Q: The target is a bacterial HPr-rel-A system PqqD family protein: METPQKLRDLAISESGFLFDPHTGATFTTNSVGMAILEGLREGISKQELVDRLHERFDVRGDDVVRDLGDFVHLLQRNDLVPHDFDLV

The starting antibody Fv, with heavy (H:) and light (L:) chains each numbered sequentially, is: VH: QVQLVQSGAEVKKPGASVKVSCKASGYTFTDPAINWVRQATGQGLEWMGGMWPHDGRTGYAQKFQGRVTMTTNTAISTAYMELSSLRSEDTAVYYCVREGYDDSKYISPFRLDPWGQGTLVTVSS VL: QSVLTQPPSASGTPGQRVTISCSGSSSEFGKFSVSWYQQLPGTAPKLLIYSNNKRPSGVPDRFSGSKSGTSASLAIGGLQSEDEADYYCAATYFFGNELVVFGGGTRLTVL

Folding the sequences together gives this model.
């Protein structure tokens, strides 16, 4: 899966602070969001990301899939990925 | 309904340490970061650092690096800030404050909301 | 490192519009979002504005924010006596690590 340029360019601190150098927008994320962003920037598959989240966090499997969908929507809403971006 | 309630005022001598607690309610404690900001009497606000309760990652302002430790006890939804080697200029009100978190689960525009009521720490001989 | 400069005081009469400025000491200020906080006497700060111009729920629309790239402004329209407070701008810089910087604050007096 090809990683969108905005995600590759996103500046991320260890405390979960996010800076989009293209717009100057700043955001915060949590530990789950950080793990998702790491996986997306690495270009791993949806299934590998699901497995990684299951391993690291106390979450149910069907909740993880829904949460990833919600996360992609949040990225689109905040203009951090194209509106047609989809996780495969 | 989100609340941050801090421990009571403290009086300390120079060279001692102080540990301020911040109990959170009304939200999932492990999701947003907790920041600490102080304000000396009659002065402005000064950011000290922040931390993620879920895994304990921290980021400290350079001025406080080596003197400050931010920790949590997630079982009781409580964050702590400990400042060591206290000096008279550390006399201030210390605030905990949550990074803003809207209905979206994982990413939000950065903001500091809500704030705890503050804890006065007085350092005097 | 970076300093956010605010006028130390401002004043107005009820019903007037007051503007409080905030400027960074470096060209990097234009790249970062600004937030504003109100501190009533004897209380903790309260968020008024984030992302340059967005109001959280519960903040009246007579409070507004703007940013020109080199400076930011808080405007308070229809000034009321309860607006007498200290006002702080803040910016969150990224220089490899997060750095939150507050302005020195502006004491607003309602005459």
């Amino acid at each position: 899966m090809e990683t969108p340029q905005k995600l590759r360019d996103l500046a991320i601190s260890e405390s979960g602070f996010l800076f989009d150098p293209h717009t100057g927008a700043t955001f915060t994320t949590n530990s789950v969001g950080m793990a998702i962003l790491e996986g997306l920037r690495e270009g791993i598959s949806k299934q590998e990301l699901v497995d990684r989240l299951h391993e690291r966090f106390d979450v149910r499997g069907d909740d993880v899939v829904r949460d990833l969908g919600d996360f992609v929507h949040l990225l689109q809403r905040n203009d951090l990925v194209p509106h047609d971006f989809d996780l495969v | 309904q989100v609340q941050l309630v801090q421990s009571g005022a403290e009086v300390k001598k120079p060279g001692a340490s102080v540990k301020v607690s911040c109990k959170a309610s009304g939200y999932t404690f492990t999701d947003p970061a907790i920041n600490w900001v102080r304000q000396a009497t009659g002065q402005g606000l000064e950011w000290m650092g922040g931390m993620w309760p879920h895994d304990g990652r921290t980021g400290y302002a350079q001025k406080f690096q080596g003197r400050v430790t931010m920790t949590t006890n997630t079982a009781i939804s409580t964050a702590y800030m400990e400042l060591s080697s206290l000096r008279s200029e550390d006399t201030a009100v210390y605030y905990c404050v949550r990074e803003g978190y809207d209905d979206s689960k994982y990413i939000s525009p950065f903001r500091l909301d809500p704030w705890g009521q503050g804890t006065l720490v007085t350092v005097s001989s | 490192q970076s300093v956010l400069t605010q006028p130390p005081s401002a004043s107005g009469t009820p019903g007037q519009r007051v503007t409080i400025s905030c400027s960074g000491s470096s060209s990097e200020f234009g790249k970062f979002s600004v937030s504003w906080y109100q501190q009533l006497p004897g209380t903790a700060p309260k968020l008024l504005i984030y992302s340059n111009n967005k109001r959280p729920s519960g903040v009246p629309d007579r409070f507004s924010g703007s940013k020109s790239g080199t400076s930011a402004s808080l405007a308070i329209g229809g000034l009321q006596s309860e607006d007498e407070a200290d006002y702080y701008c803040a910016a969150t810089y990224f220089f490899g690590n997060e750095l939150v910087v507050f302005g020195g604050g502006t004491r607003l007096t309602v005459l």

A: All structures and binding outcomes here are computed predictions, not measurements.

Q: The first variant carries H:D31N, H:W52V, H:S104Q and L:S33L. On the target, whose residues take no prefix, H:D31 grazes N30, H:W52 contacts S15, G16, T29 and M34, H:S104 meets L74, and L:S33 hydrogen-bonds to G24. True or false: predicted binding changes very little.

A: False; predicted binding deteriorates, so the starting design remains the parent. No reliable pose emerges. Valine may leave tryptophan's space unfilled, but any of the four substitutions could contribute.

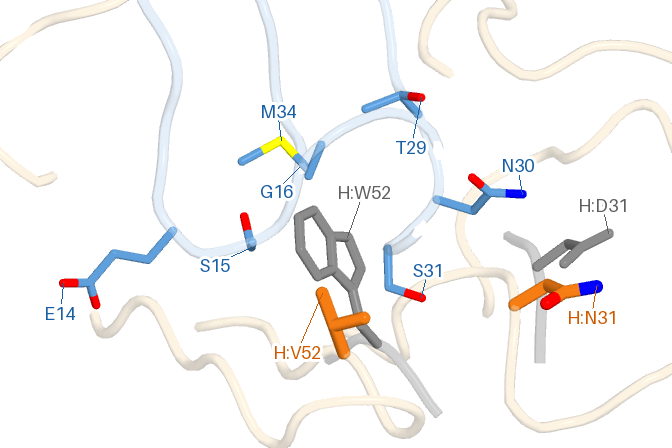
H:W52V and H:D31N near S15, T29 and N30, with old side chains gray, new ones orange and target residues blue. Dashes in these pictures mark polar contacts in a single prediction; the description keeps to bonds found in a majority of the models.

Q: Say what H:D31S, H:S104M, H:P109D and L:S33Y do to the interaction. H:P109 brushes T26, F27, T28 and N78, while the others sit by N30, L74 and G24.

A: They loosen the modelled interaction and leave the pose uncertain. One possible cost is placing a charged aspartate beside the nonpolar ring of F27.

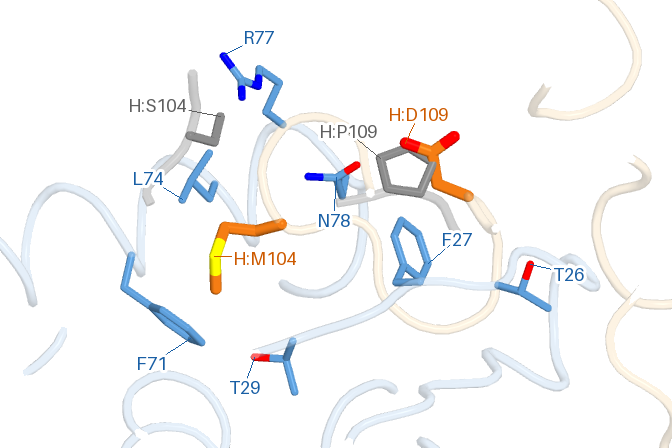
H:S104M and H:P109D overlaid on the parent's pose, near F27, L74 and N78.

Q: H:G100 grazes T28, H:K105 forms a salt bridge with D67, H:F110 lies against F17, T26 and F27, and L:F32 meets F19. Is the target predicted to be bound less tightly after H:G100E, H:K105R, H:F110W and L:F32Y?

A: Yes, less tightly in the prediction, with no dependable contacts to inspect. Every substitution adds bulk, so crowding is plausible.

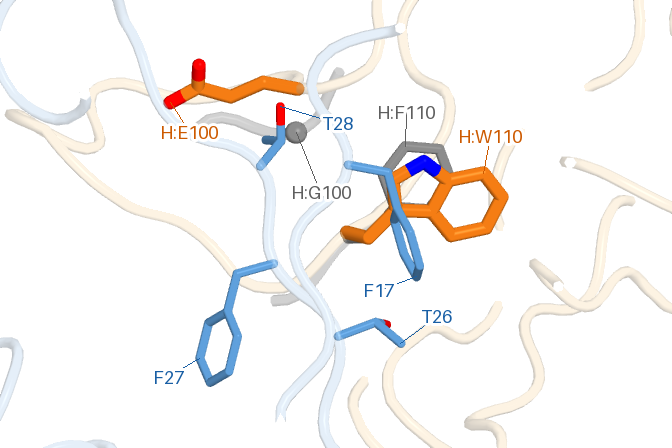
H:F110W and H:G100E beside F17, T26, F27 and T28.

Q: H:Y106 nestles against V32, G33 and F71 and hydrogen-bonds to D67, while L:F32 touches F19. Are H:Y106M and L:F32Y expected to make this binder stickier?

A: No, it is predicted to be less sticky, and its placement is unclear. Methionine lacks tyrosine's ring and hydroxyl, which may matter, though L:F32Y also appears in the previous setback.

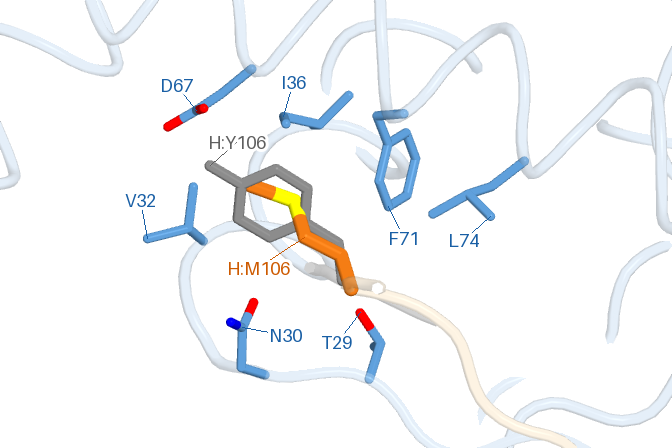
H:Y106M among V32, I36, D67 and F71.

Q: Next come H:P109L and H:F110V, where proline only brushes the target and phenylalanine rests on F17, T26 and F27. True or false: compared with the parent, predicted binding changes very little.

A: False; predicted binding improves greatly, and this becomes the parent. H:L109 settles against F27 and N78. H:V110 keeps the old contacts, including a backbone hydrogen bond with T26, and adds T28. The pose shifts: H:Y101 engages T28, T29 and N30, while H:W52 loses most of its contacts. The aliphatic pair probably fits this target strand better, though neither substitution is tested alone.

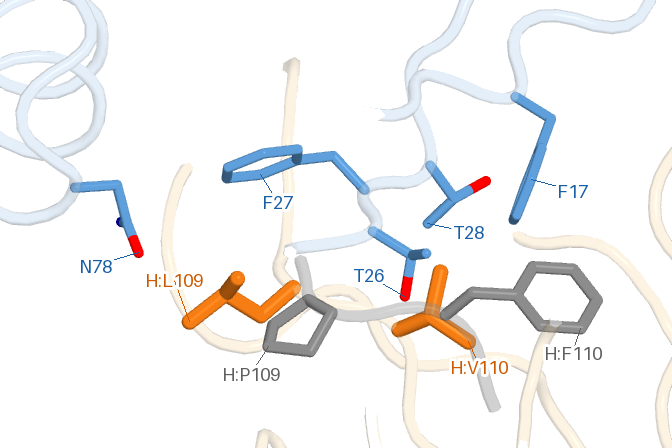
H:F110V and H:P109L with F17, T26, F27, T28 and N78.

Q: Now H:R57 hydrogen-bonds to E14, H:S108 pairs backbones with T28, L:T92 touches F17 and T26, and L:G96 grazes S13. Say what H:R57Q, H:S108F, L:T92M and L:G96F do to the interaction.

A: They loosen it sharply in the prediction. No trustworthy pose shows why, but three larger side chains may keep the loops from approaching the target's strands.

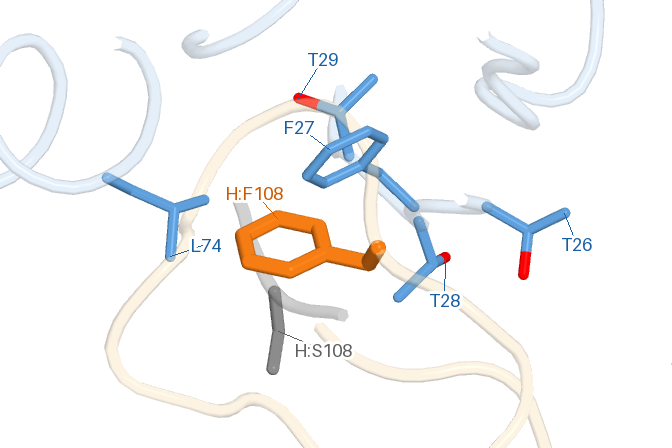
H:S108F overlaid on the parent's pose, near F27, T28 and L74.

Q: Is the target expected to be bound less tightly after H:S108H, L:S33T, L:T92N and L:E98N? The serines make backbone hydrogen bonds with T28 and G24 respectively, and the other two touch F17.

A: Yes, predicted binding is far weaker, and the new contacts are unresolved. Histidine might disturb the backbone pairing, or the changes around F17 might be responsible.

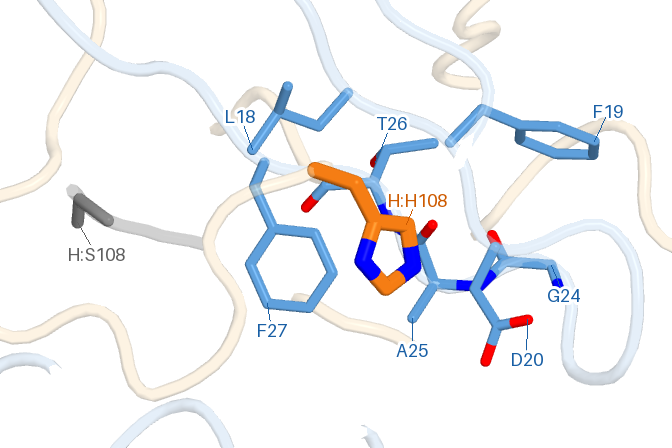
H:S108H overlaid on the parent's pose, with G24, T26 and F27.

Q: H:D103 leans on L74 and H:S104 on D70. Are H:D103L and H:S104K predicted to make the binder stickier?

A: No, it is computed to be much less sticky, with no settled pose. Leucine beside L74 and lysine beside D70 look complementary, so the old contacts do not explain this.

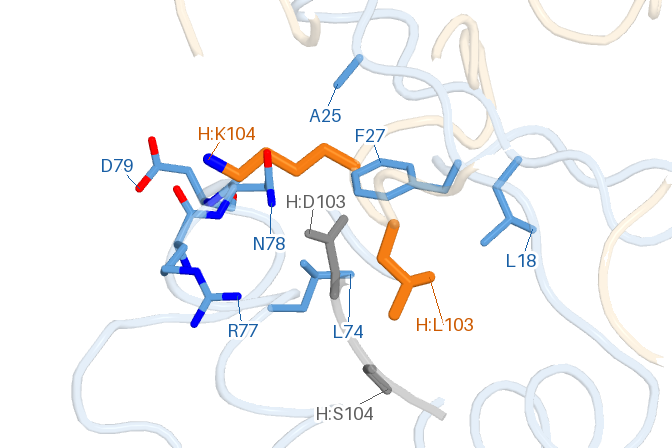
H:D103L and H:S104K overlaid on the parent's pose, near L74, R77 and N78.

Q: Consider H:Y106R and H:S108F. The tyrosine lies against V32, I36 and F71 and hydrogen-bonds to D62 and D67, and the serine pairs with T28. True or false: predicted binding changes very little.

A: False; predicted binding deteriorates badly, and the pose is uncertain. Despite the nearby aspartates, arginine may suit this partly hydrophobic site poorly, and phenylalanine may crowd the strand.

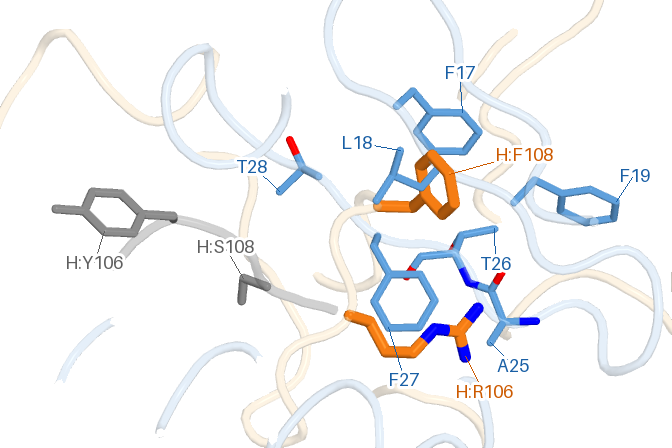
H:Y106R and H:S108F overlaid on the parent's pose, with F17, F27 and T28.

Q: H:Y101 hydrogen-bonds to N30, H:I107 sits among L18, F27, F71 and L74, H:S108 pairs with T28, and L:F94 covers A11, S13, F17 and F19. Say what H:Y101F, H:I107L, H:S108P and L:F94M do to the interaction.

A: They greatly loosen the modelled interaction, leaving no clear placement. Proline has no backbone NH to donate and could disrupt strand pairing, although the milder substitutions cannot be cleared.

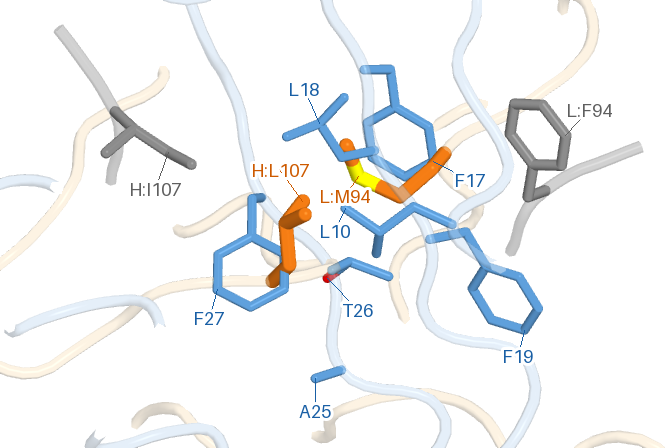
H:I107L and L:F94M overlaid on the parent's pose, near F17, L18, F19 and F27.

Q: H:W52 now only grazes S15 and T28, H:H54 brushes S31, L:S33 pairs backbones with G24, and L:Y93 skims F17. Is the target predicted to be bound less tightly after H:W52F, H:H54D, L:S33A and L:Y93D?

A: No, more tightly in the prediction, so all four enter the parent. H:F52 lies along T28, T29 and N30, and H:D54 hydrogen-bonds to the backbone and side chain of S31. L:A33 keeps the G24 bond, and L:D93 still only skims F17. H:D31, H:D55 and H:R57 gain contacts from T29 to S31, while H:Y101 loses its own. Aspartate often suits the exposed NH groups at the start of a helix, where S31 sits, but its share of the gain is unknown.

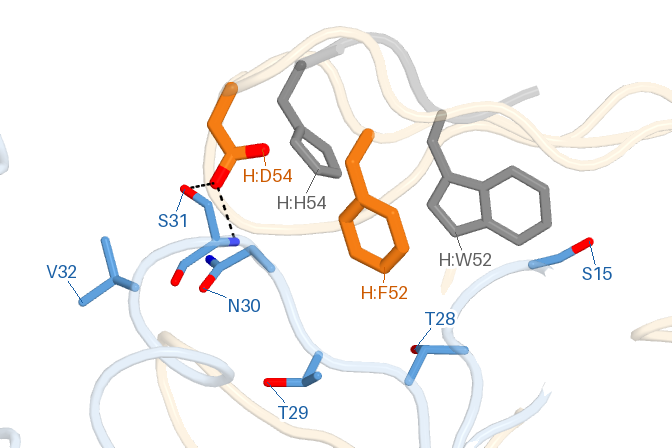
H:W52F and H:H54D beside T28, T29, N30 and S31.

Q: Are H:F52N, H:Y106G, L:T92D and L:L99Y expected to make the binder stickier? H:F52 covers T28 to N30, H:Y106 lies against V32, I36, D67 and F71, and both light-chain residues touch F17.

A: No, far less sticky by prediction, with no reliable pose. Glycine removes a ring that spans two helices, a likely cost among several.

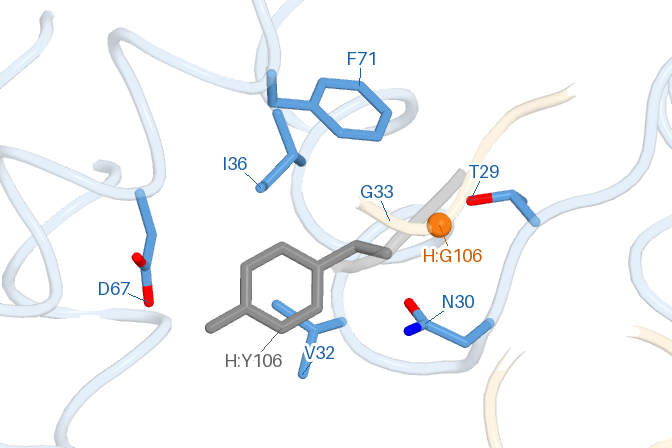
H:Y106G among V32, G33, I36, D67 and F71.

Q: H:K105 forms salt bridges with D62 and D67, and H:I107 contacts F27, T29, F71 and L74. True or false: H:K105S with H:I107T changes predicted binding very little.

A: False; predicted binding deteriorates steeply. The new contacts are uncertain, but losing the positive charge, putting a hydroxyl into a hydrophobic patch, or both could account for it.

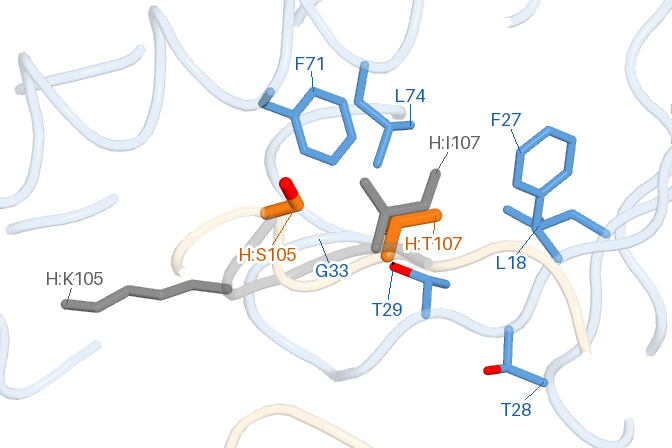
H:I107T and H:K105S with L18, F27, F71 and L74.

Q: L:L99 rests against F17 and T28. Say what L:L99A alone does to the interaction.

A: It loosens the predicted interaction, so leucine stays. Alanine reaches F17 but not T28, and H:E99 loses its hydrogen bond to T28, among other rearrangements. Leucine's length probably supports the packing around that threonine.

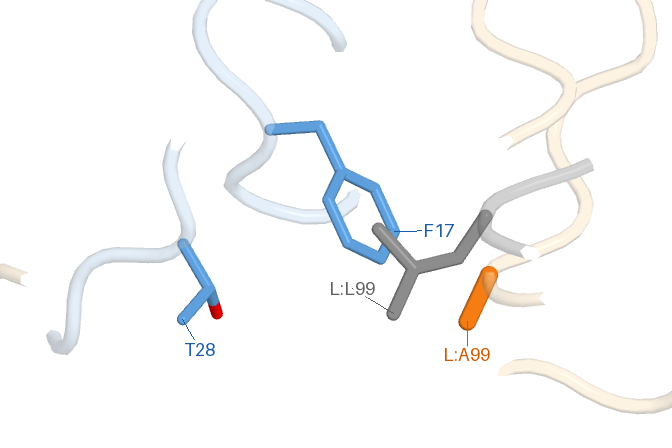
L:L99A beside F17 and T28.

Q: Is the target expected to be bound less tightly after H:F52L, which replaces the ring lying along T28, T29 and N30?

A: No, about equally tightly in the prediction, and the parent keeps phenylalanine. Leucine retains only the N30 contact, and H:D55 leaves S31, suggesting that the lost contacts contribute little.

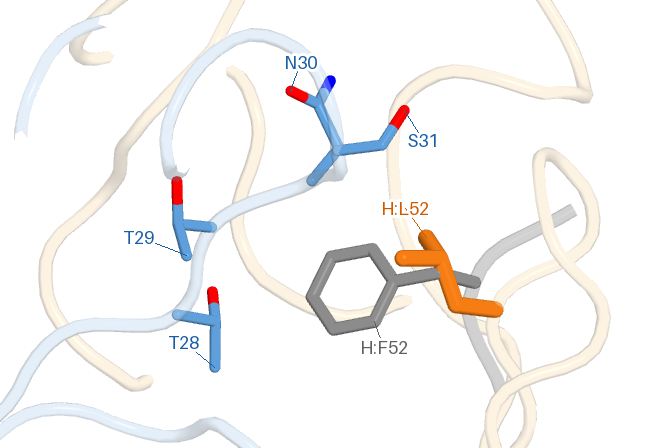
H:F52L beside T28, T29, N30 and S31.

Q: H:A33 has no consistent contact with the target. Is H:A33P expected to make the binder stickier?

A: Yes, it is predicted to be stickier, and the substitution is kept. Proline only grazes T28, but H:Y101 gains hydrogen bonds to T28 and T29, while L:N97 loses those to S13 and the S15 backbone. The benefit seems indirect, perhaps through a stiffer loop that helps position H:Y101.

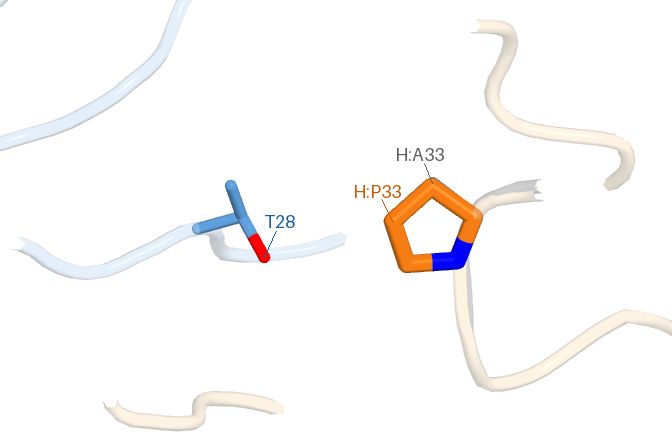
H:A33P near T28.

Q: Which design is best overall?

A: The one carrying H:A33P, H:W52F, H:H54D, H:P109L, H:F110V, L:S33A and L:Y93D, predicted to bind far better than the start: VH: QVQLVQSGAEVKKPGASVKVSCKASGYTFTDPPINWVRQATGQGLEWMGGMFPDDGRTGYAQKFQGRVTMTTNTAISTAYMELSSLRSEDTAVYYCVREGYDDSKYISLVRLDPWGQGTLVTVSS VL: QSVLTQPPSASGTPGQRVTISCSGSSSEFGKFAVSWYQQLPGTAPKLLIYSNNKRPSGVPDRFSGSKSGTSASLAIGGLQSEDEADYYCAATDFFGNELVVFGGGTRLTVL

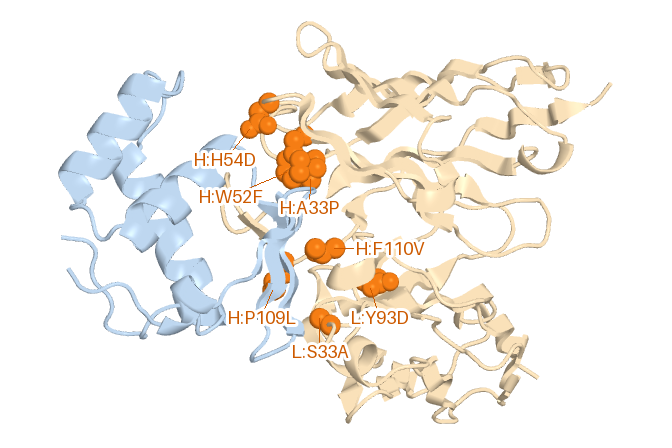
The final complex, with the target pale blue, the binder pale orange and side chains that differ from the start as orange spheres.

Q: What does this target want from a binder?

A: The predictions favor a CDR-H3 loop whose backbone pairs with the target from T26 to N30. Along it, they favor a positive H:K105 by D62 and D67, an aromatic H:Y106 between the helices, a hydrophobic H:I107 against F27, F71 and L74, a small H:S108, and aliphatic H:L109 and H:V110 over F27.

Around that core, they favor H:P33, phenylalanine or leucine at H:52, aspartate at H:54 facing S31, and nonpolar L:F94 and L:L99 around F17. They disfavor trimming L:L99 to alanine. On the less certain evidence of combined substitutions, they also disfavor bulk or proline at H:108, replacing H:Y106, exchanging H:D103 and H:S104 for leucine and lysine, and putting small polar residues at H:105 and H:107.